Reshaping a minibinder against DNA-deoxyinosine glycosylase

The starting design is a helical minibinder of 94 residues that lays its third helix against its target, a DNA-deoxyinosine glycosylase from Eubacteriales. Every structure and binding outcome here is computed, with nothing measured in a lab.

Target: MSAEQNINPSHEKDSFETGLLPGYTRVIHSLEPVYDRNSRILILGSFPSVRSREQDFYYGHPQNRFWKLMERLLEEPFPPDYKSRKGILLLRGIALWDVIRSCDIKGSSDQSIRNVVPMDLNRILKTASIRQIITNGSTAHGLYMKYCREQTGRDAVRCPSTSPANAAFTLDRLAEAWAQALLPFLRKG

Starting design: NKELTEEEKRDKKADKNLKKFRKELVKKLKKEDPELAKEVEKMSKMQLLMLIEELLLDGYLKPEEFFSPNLKEVIDKMINKNLIKIMKELIKQQ

The two are predicted to dock like this:
């Protein structure tokens, strides 16, 4: 069978053997996690946005409130460049990754996510003494509980999504909720 | 420092629309499932925000619809028997 050699969006019906439904695309997580041995907090999304994957920049969409939220909670200015932002997070004990290593998705709909291959979170957990796992949004939380919780033996704290799609949460509301989960474990820097 | 930034304007609108959203949702639910209507009316602001997050991220509500000037019409189209069952389950998980 040569379907795997011919898989692309225009040949979707050739993918029944792989479980790829019509209109679906298989996506693979290509961003390196942000972490080091001093990380205490692991923040997990579900899967990076197209914009983030294109830029190799976690939460890189300009309307995502993640970086404004970190600046607010850590009470220090964040430079615009990603390398400096990563450095600040690492200094303060914050690691970033996602729950999904690969999945099938139709458009950008979280409801369409299927055939999930979960991320091997032990890559980080073996390296760092993570004291708090935070899921960024309800989608990431559900996926963590379904695919990762048994593997890690750890609960995660659900925080409201920083995504611009989470329209009812203001920055103040995000800060209120995230502060309770994050600040007790934050390094002084 | 007199003028609100675009972000501050959006946040004030979000707070106003949250109040409208609860009001219209309770009105619709009183007709469909009065017990769920009572639950929504009693929710803390944070509980309501987390419910709305679920609706937005699962695609039952679009972000632009949350800011719609006609939330009654949005909620009338959104609410059906299936979503009522889902909302009950989501509230139970809180």

From helix 3, the binder's M46, L49, M50 and I52 cover a patch around target A168 and F169, while its E53 and E54 hydrogen-bond to target S138. Helix 1 sits by target R65, T170 and R173, and helix 4 touches target A165 and A168.

How does F21Y+Y60D compare with the start? Neither binder residue, F21 in helix 1 or Y60 in a loop, touches the target consistently.

Prediction: It probably falls far short. No reliable bound arrangement emerges, so contacts cannot explain the loss. Either swap might disturb the binder's own fold.

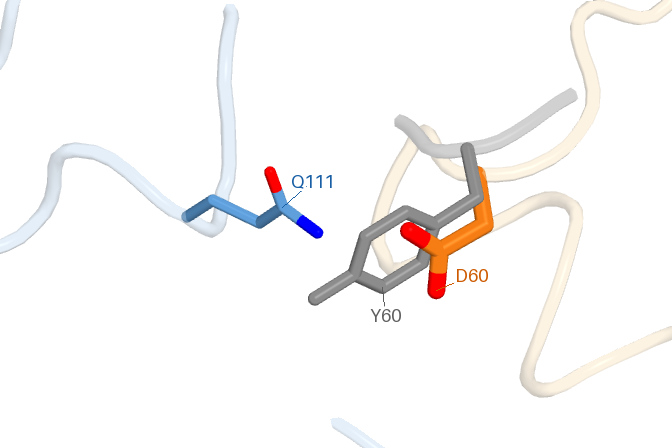
Y60D near target Q111, with the old side chain gray, the new one orange and target residues blue. Each close-up shows one of several predicted models, with close polar atoms joined by dashes; the discussion ignores those that don't recur across predictions.

Would ordering E7Q give a better binder than the start? E7, in helix 1, only grazes target L171.

Prediction: No, an equivalent one. Q7 rests against target R65 and binder D11 gains a hydrogen bond to the target's L171 backbone, but the start stays in place.

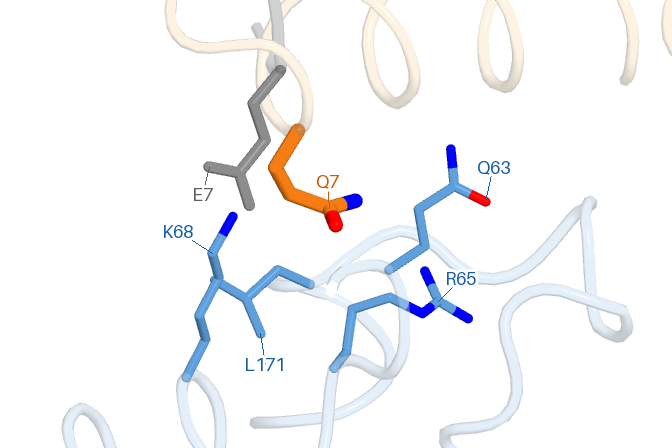
E7Q with target Q63, R65, K68 and L171.

Is a colleague right to suspect that L57D+D58K weakens binding? In helix 3, L57 leans on target A165, and the backbone of D58 hydrogen-bonds to target Q111.

Prediction: No, it should bind far more strongly, and it becomes the best design so far. D57 hydrogen-bonds to the side chain and backbone of target T139, despite the like charge of target D110 nearby. K58 keeps the backbone bond. The new polar anchor may explain the gain, though neither swap is tested alone.

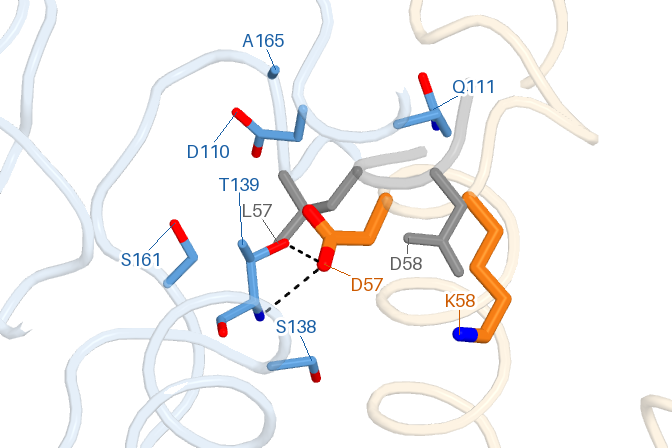
L57D+D58K with target D110, Q111, S138, T139, S161 and A165.

Good or bad for binding: E54K? This helix 3 glutamate hydrogen-bonds to target S138 and forms a salt bridge with target R158.

Prediction: Bad, relative to the best design so far. Lysine puts a positive charge beside that arginine, probably turning attraction into repulsion, and binder E53 also loses a hydrogen bond to target S138.

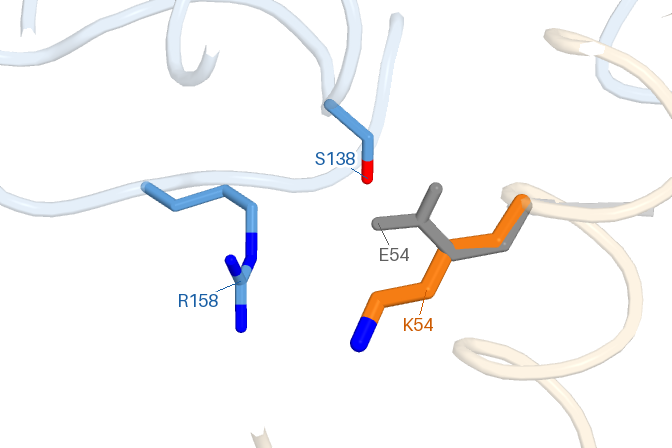
E54K with target S138 and R158.

Is there any binding benefit from L56P? L56 sits in helix 3, against target N166.

Prediction: None, it is a major liability. Proline makes no lasting contact, and although binder M46 and E54 gain some packing, M50, I52 and E53 lose some. Lacking a backbone amide hydrogen, proline probably distorts the helix.

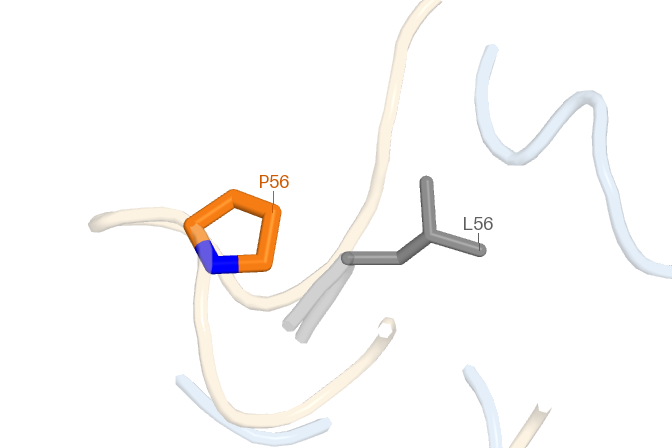
L56P, with the old binder laid onto the new pose and no target residue close enough to draw.

How does P63E compare with the best design so far? P63, in helix 4, rests on target A165.

Prediction: It probably underperforms. Glutamate only brushes target P164, A165 and A167, a small nonpolar patch that seems to suit a compact ring better than a flexible, charged chain.

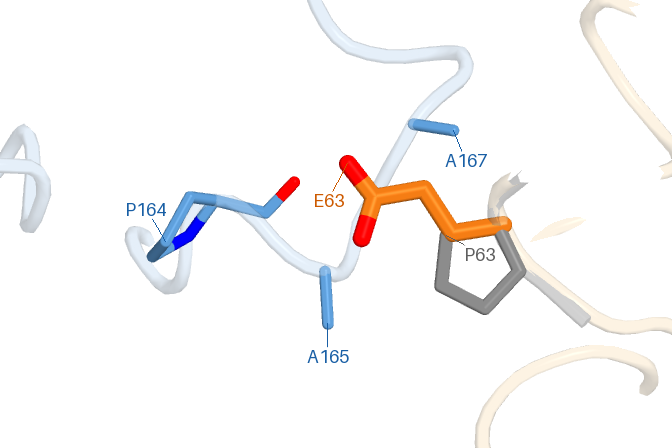
P63E with target P164, A165 and A167.

Would ordering I52K give a better binder? I52 extends from helix 3 onto target A168.

Prediction: No, a far worse one. The mutant cannot be placed reliably on the target. Burying a charge against alanine's methyl group is a plausible cause.

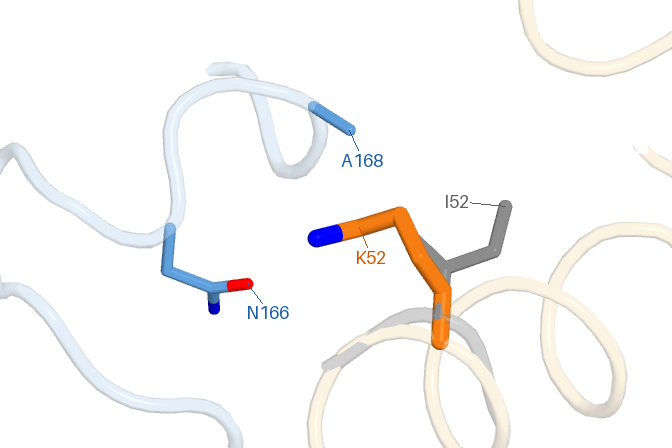
I52K with target N166 and A168.

Is it true that E53L binds more poorly? From helix 3, E53 hydrogen-bonds to target S138, N166 and the backbone at S138 and S161, and lies against target P160.

Prediction: Yes, far more poorly, with no dependable bound structure. A branched, greasy side chain probably fits badly among these polar groups.

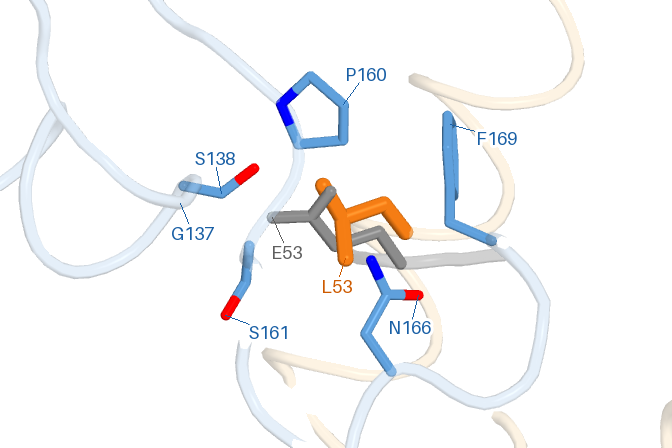
E53L with target G137, S138, P160, S161, N166 and F169.

Good or bad for binding: E7Q, now on top of L57D+D58K? In this setting, binder E7 forms a salt bridge with target K68.

Prediction: Good, and it is carried forward. Q7 hydrogen-bonds to target K68 and lies against target R65. The contacts don't clearly explain why this beats a salt bridge, but a previously neutral swap can evidently matter in a new background.

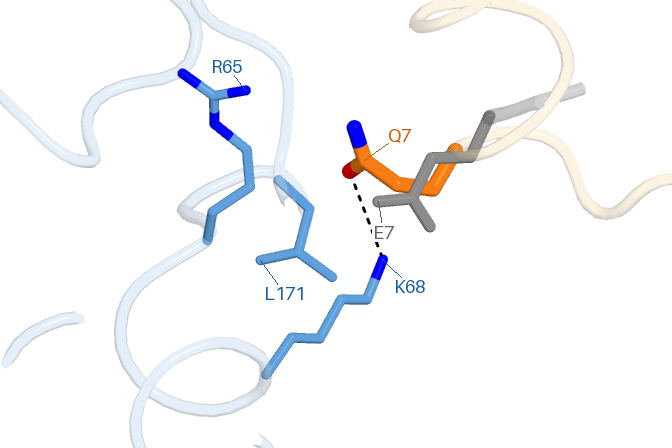
E7Q with target R65, K68 and L171.

Does binding benefit from R10S? R10, in helix 1, hydrogen-bonds to the backbone of target P164 but sits near the like-charged target R65.

Prediction: No, it suffers greatly. Serine has no stable contact, and binder Q7, K45 and M46 lose interactions, though binder D15 gains a salt bridge with target R173. Arginine's reach seems to outweigh any repulsion.

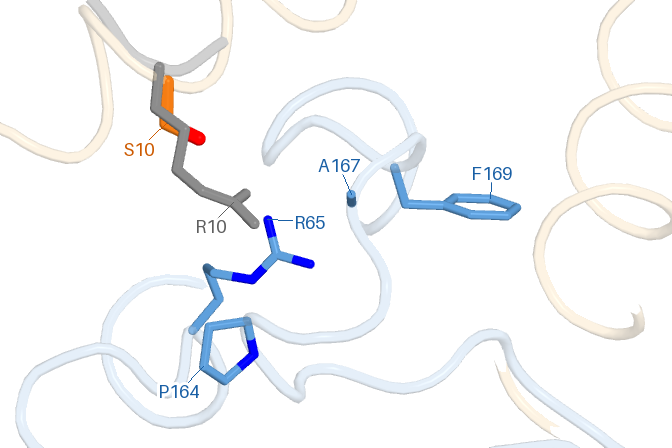
R10S with target R65, P164, A167 and F169.

How does Q7W measure up to the best design so far? Binder Q7 touches target R65 and hydrogen-bonds to target K68.

Prediction: It probably matches it, so Q7 stays. Tryptophan spreads across target Q63, R65 and K68, perhaps making up for the hydrogen bond with broader packing.

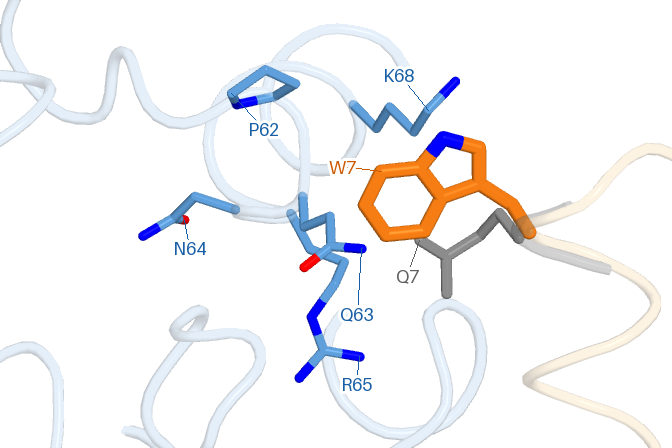
Q7W with target P62, Q63, N64, R65 and K68.

Would K58G be a better binder to order? K58, in helix 3, now only skims target Q111.

Prediction: No, a comparable one. Glycine's contact is just as faint, suggesting that the lysine side chain adds little. Binder Q7 loses its hydrogen bond to target K68 at no evident cost.

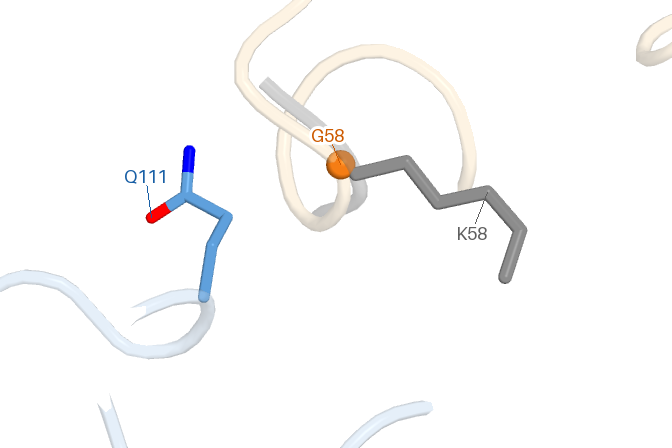
K58G with target Q111.

Is a colleague right that K45E weakens binding? K45, in helix 3, lies against target R173, which is also positive.

Prediction: No, it should strengthen binding, and the swap joins the best design so far. E45 forms a salt bridge with that arginine, so attraction probably replaces repulsion.

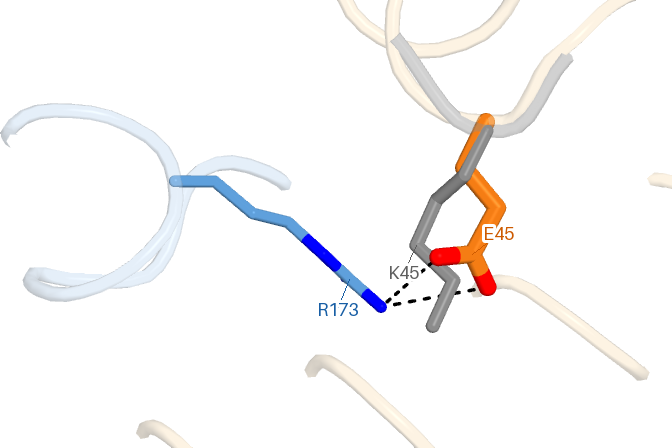
K45E with target R173.

Good or bad for binding: E53A? Binder E53 still holds its hydrogen bonds to target S138, S161 and N166.

Prediction: Neither, and E53 stays. Alanine lightly touches target N166 and F169, while binder D57 gains packing on target S138 and binder M50 loses it on target R158. The glutamate's bonds look dispensable here, so leucine's earlier trouble may have been its nonpolar bulk, although the background differed.

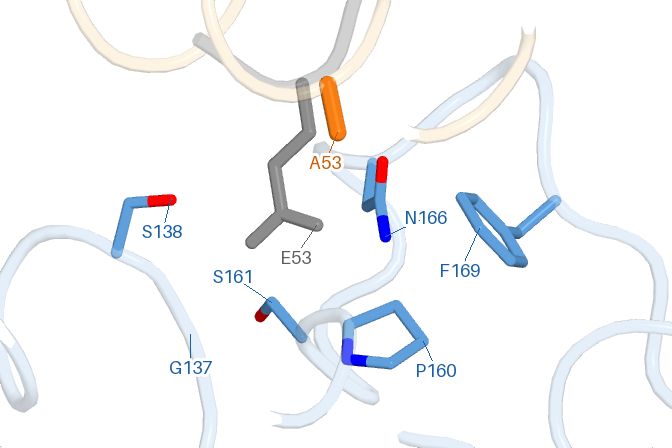
E53A with target G137, S138, P160, S161, N166 and F169.

Is there any gain from I52F+D57R? Binder I52 touches target A168, and binder D57 hydrogen-bonds to target T139 and Q111.

Prediction: None, the pair is a liability. F52 keeps its alanine contact, while R57 lies against target S138 and T139 without the hydrogen bonds, and binder L56 slips off target N166. The lost bonds are a likely cause, but the larger ring could also contribute.

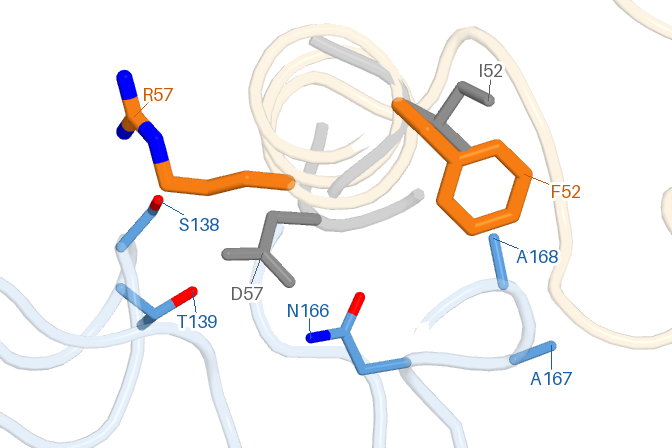
I52F+D57R with target S138, T139, N166, A167 and A168.

How does D15E+G59N affect the binder? D15, in helix 1, scarcely reaches target T170, and G59, in a loop, grazes target Q111.

Prediction: It probably ties the best design so far, and is not kept. E15 settles on target T170, while N59 only brushes target S109 and Q111. Binder M46 gains contact with target R173, but binder R10 loses its bond to target P164, so the changes may cancel.

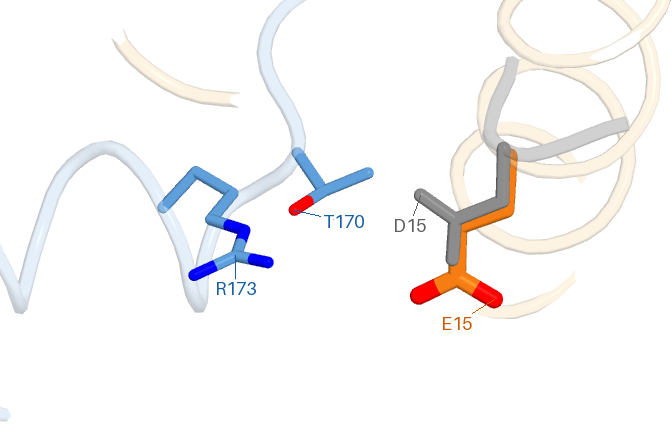
D15E with target T170 and R173.

Would ordering D11N+M46L give a better binder? D11, in helix 1, touches target T170 and hydrogen-bonds to the target's L171 backbone. M46, in helix 3, spans target F169, E176 and A177.

Prediction: No, a much worse one. N11 merely skims target T170 and D172, and L46 keeps only target F169. Binder Q7 and R10 lose contacts too, although binder E54 gains packing on target S138. Either a weaker hydrogen-bond acceptor or leucine's shorter reach could be responsible.

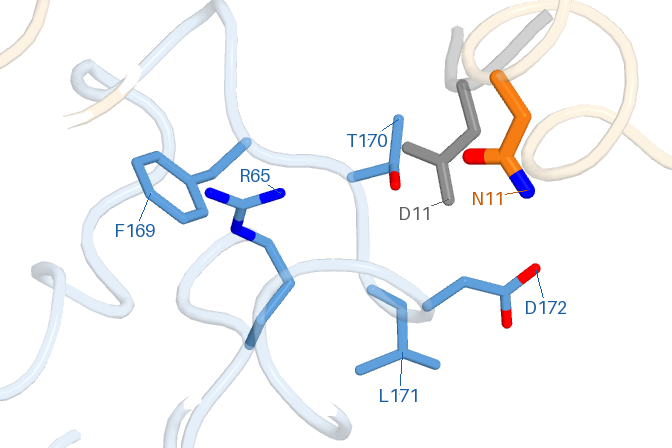
D11N with target R65, F169, T170, L171 and D172.

Is it true that E54H+L56P binds more poorly? Binder E54 engages target S138 and R158, and binder L56 touches target N166.

Prediction: Yes, by a wide margin. H54 rests against target R158 and hydrogen-bonds to it, but P56 has no lasting contact and binder E53 loses its bond to target N166. Since L56P alone does similar damage, proline is the likelier cause.

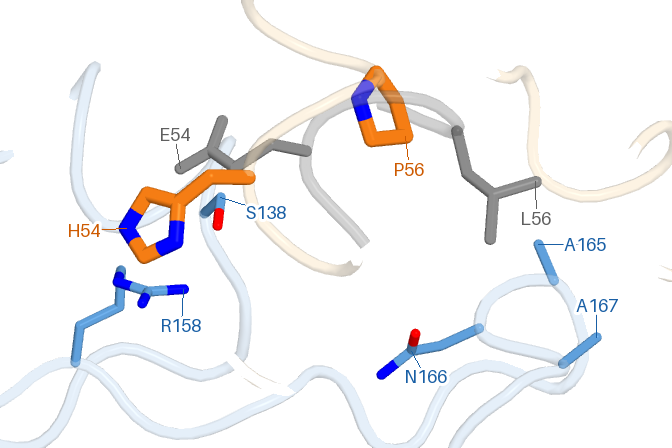
E54H+L56P with target S138, R158, A165, N166 and A167.

The best design overall is E7Q+K45E+L57D+D58K, predicted to bind far better than the start, with a confidently modelled interface.

Final design: NKELTEQEKRDKKADKNLKKFRKELVKKLKKEDPELAKEVEKMSEMQLLMLIEELLDKGYLKPEEFFSPNLKEVIDKMINKNLIKIMKELIKQQ

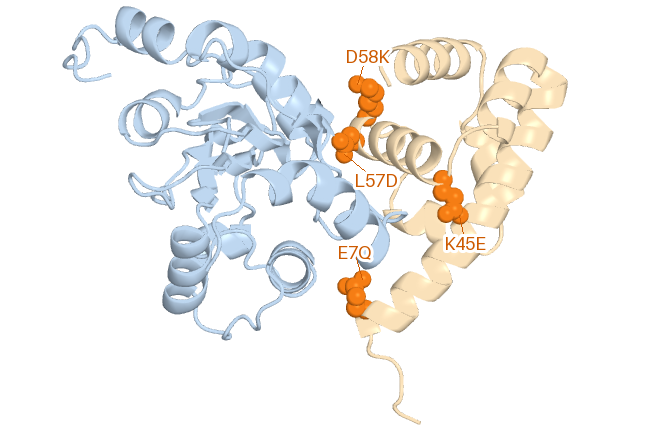
The whole final complex, with the target pale blue, the binder pale orange and side chains that differ from the start as orange spheres.

The predictions favor an unbroken helix 3, with nonpolar M46, L49, M50 and I52 covering the target's A168 and F169 patch and binder L56 against target N166. Around that core they favor acidic binder residues: E45 facing target R173, E54 facing target R158, and D57 hydrogen-bonded to target T139. On the flanks, they favor a long arginine at binder position 10, a compact proline at 63 and possibly aspartate at 11. Position 7 accepts glutamine or tryptophan, 53 glutamate or alanine, and 58 lysine or glycine.

They argue against lysine at binder positions 45, 52 and 54, leucine at 53, proline at 56, serine at 10 and glutamate at 63. They also favor caution with the binder's F21 and Y60, where a joint change is costly even though neither holds the target directly.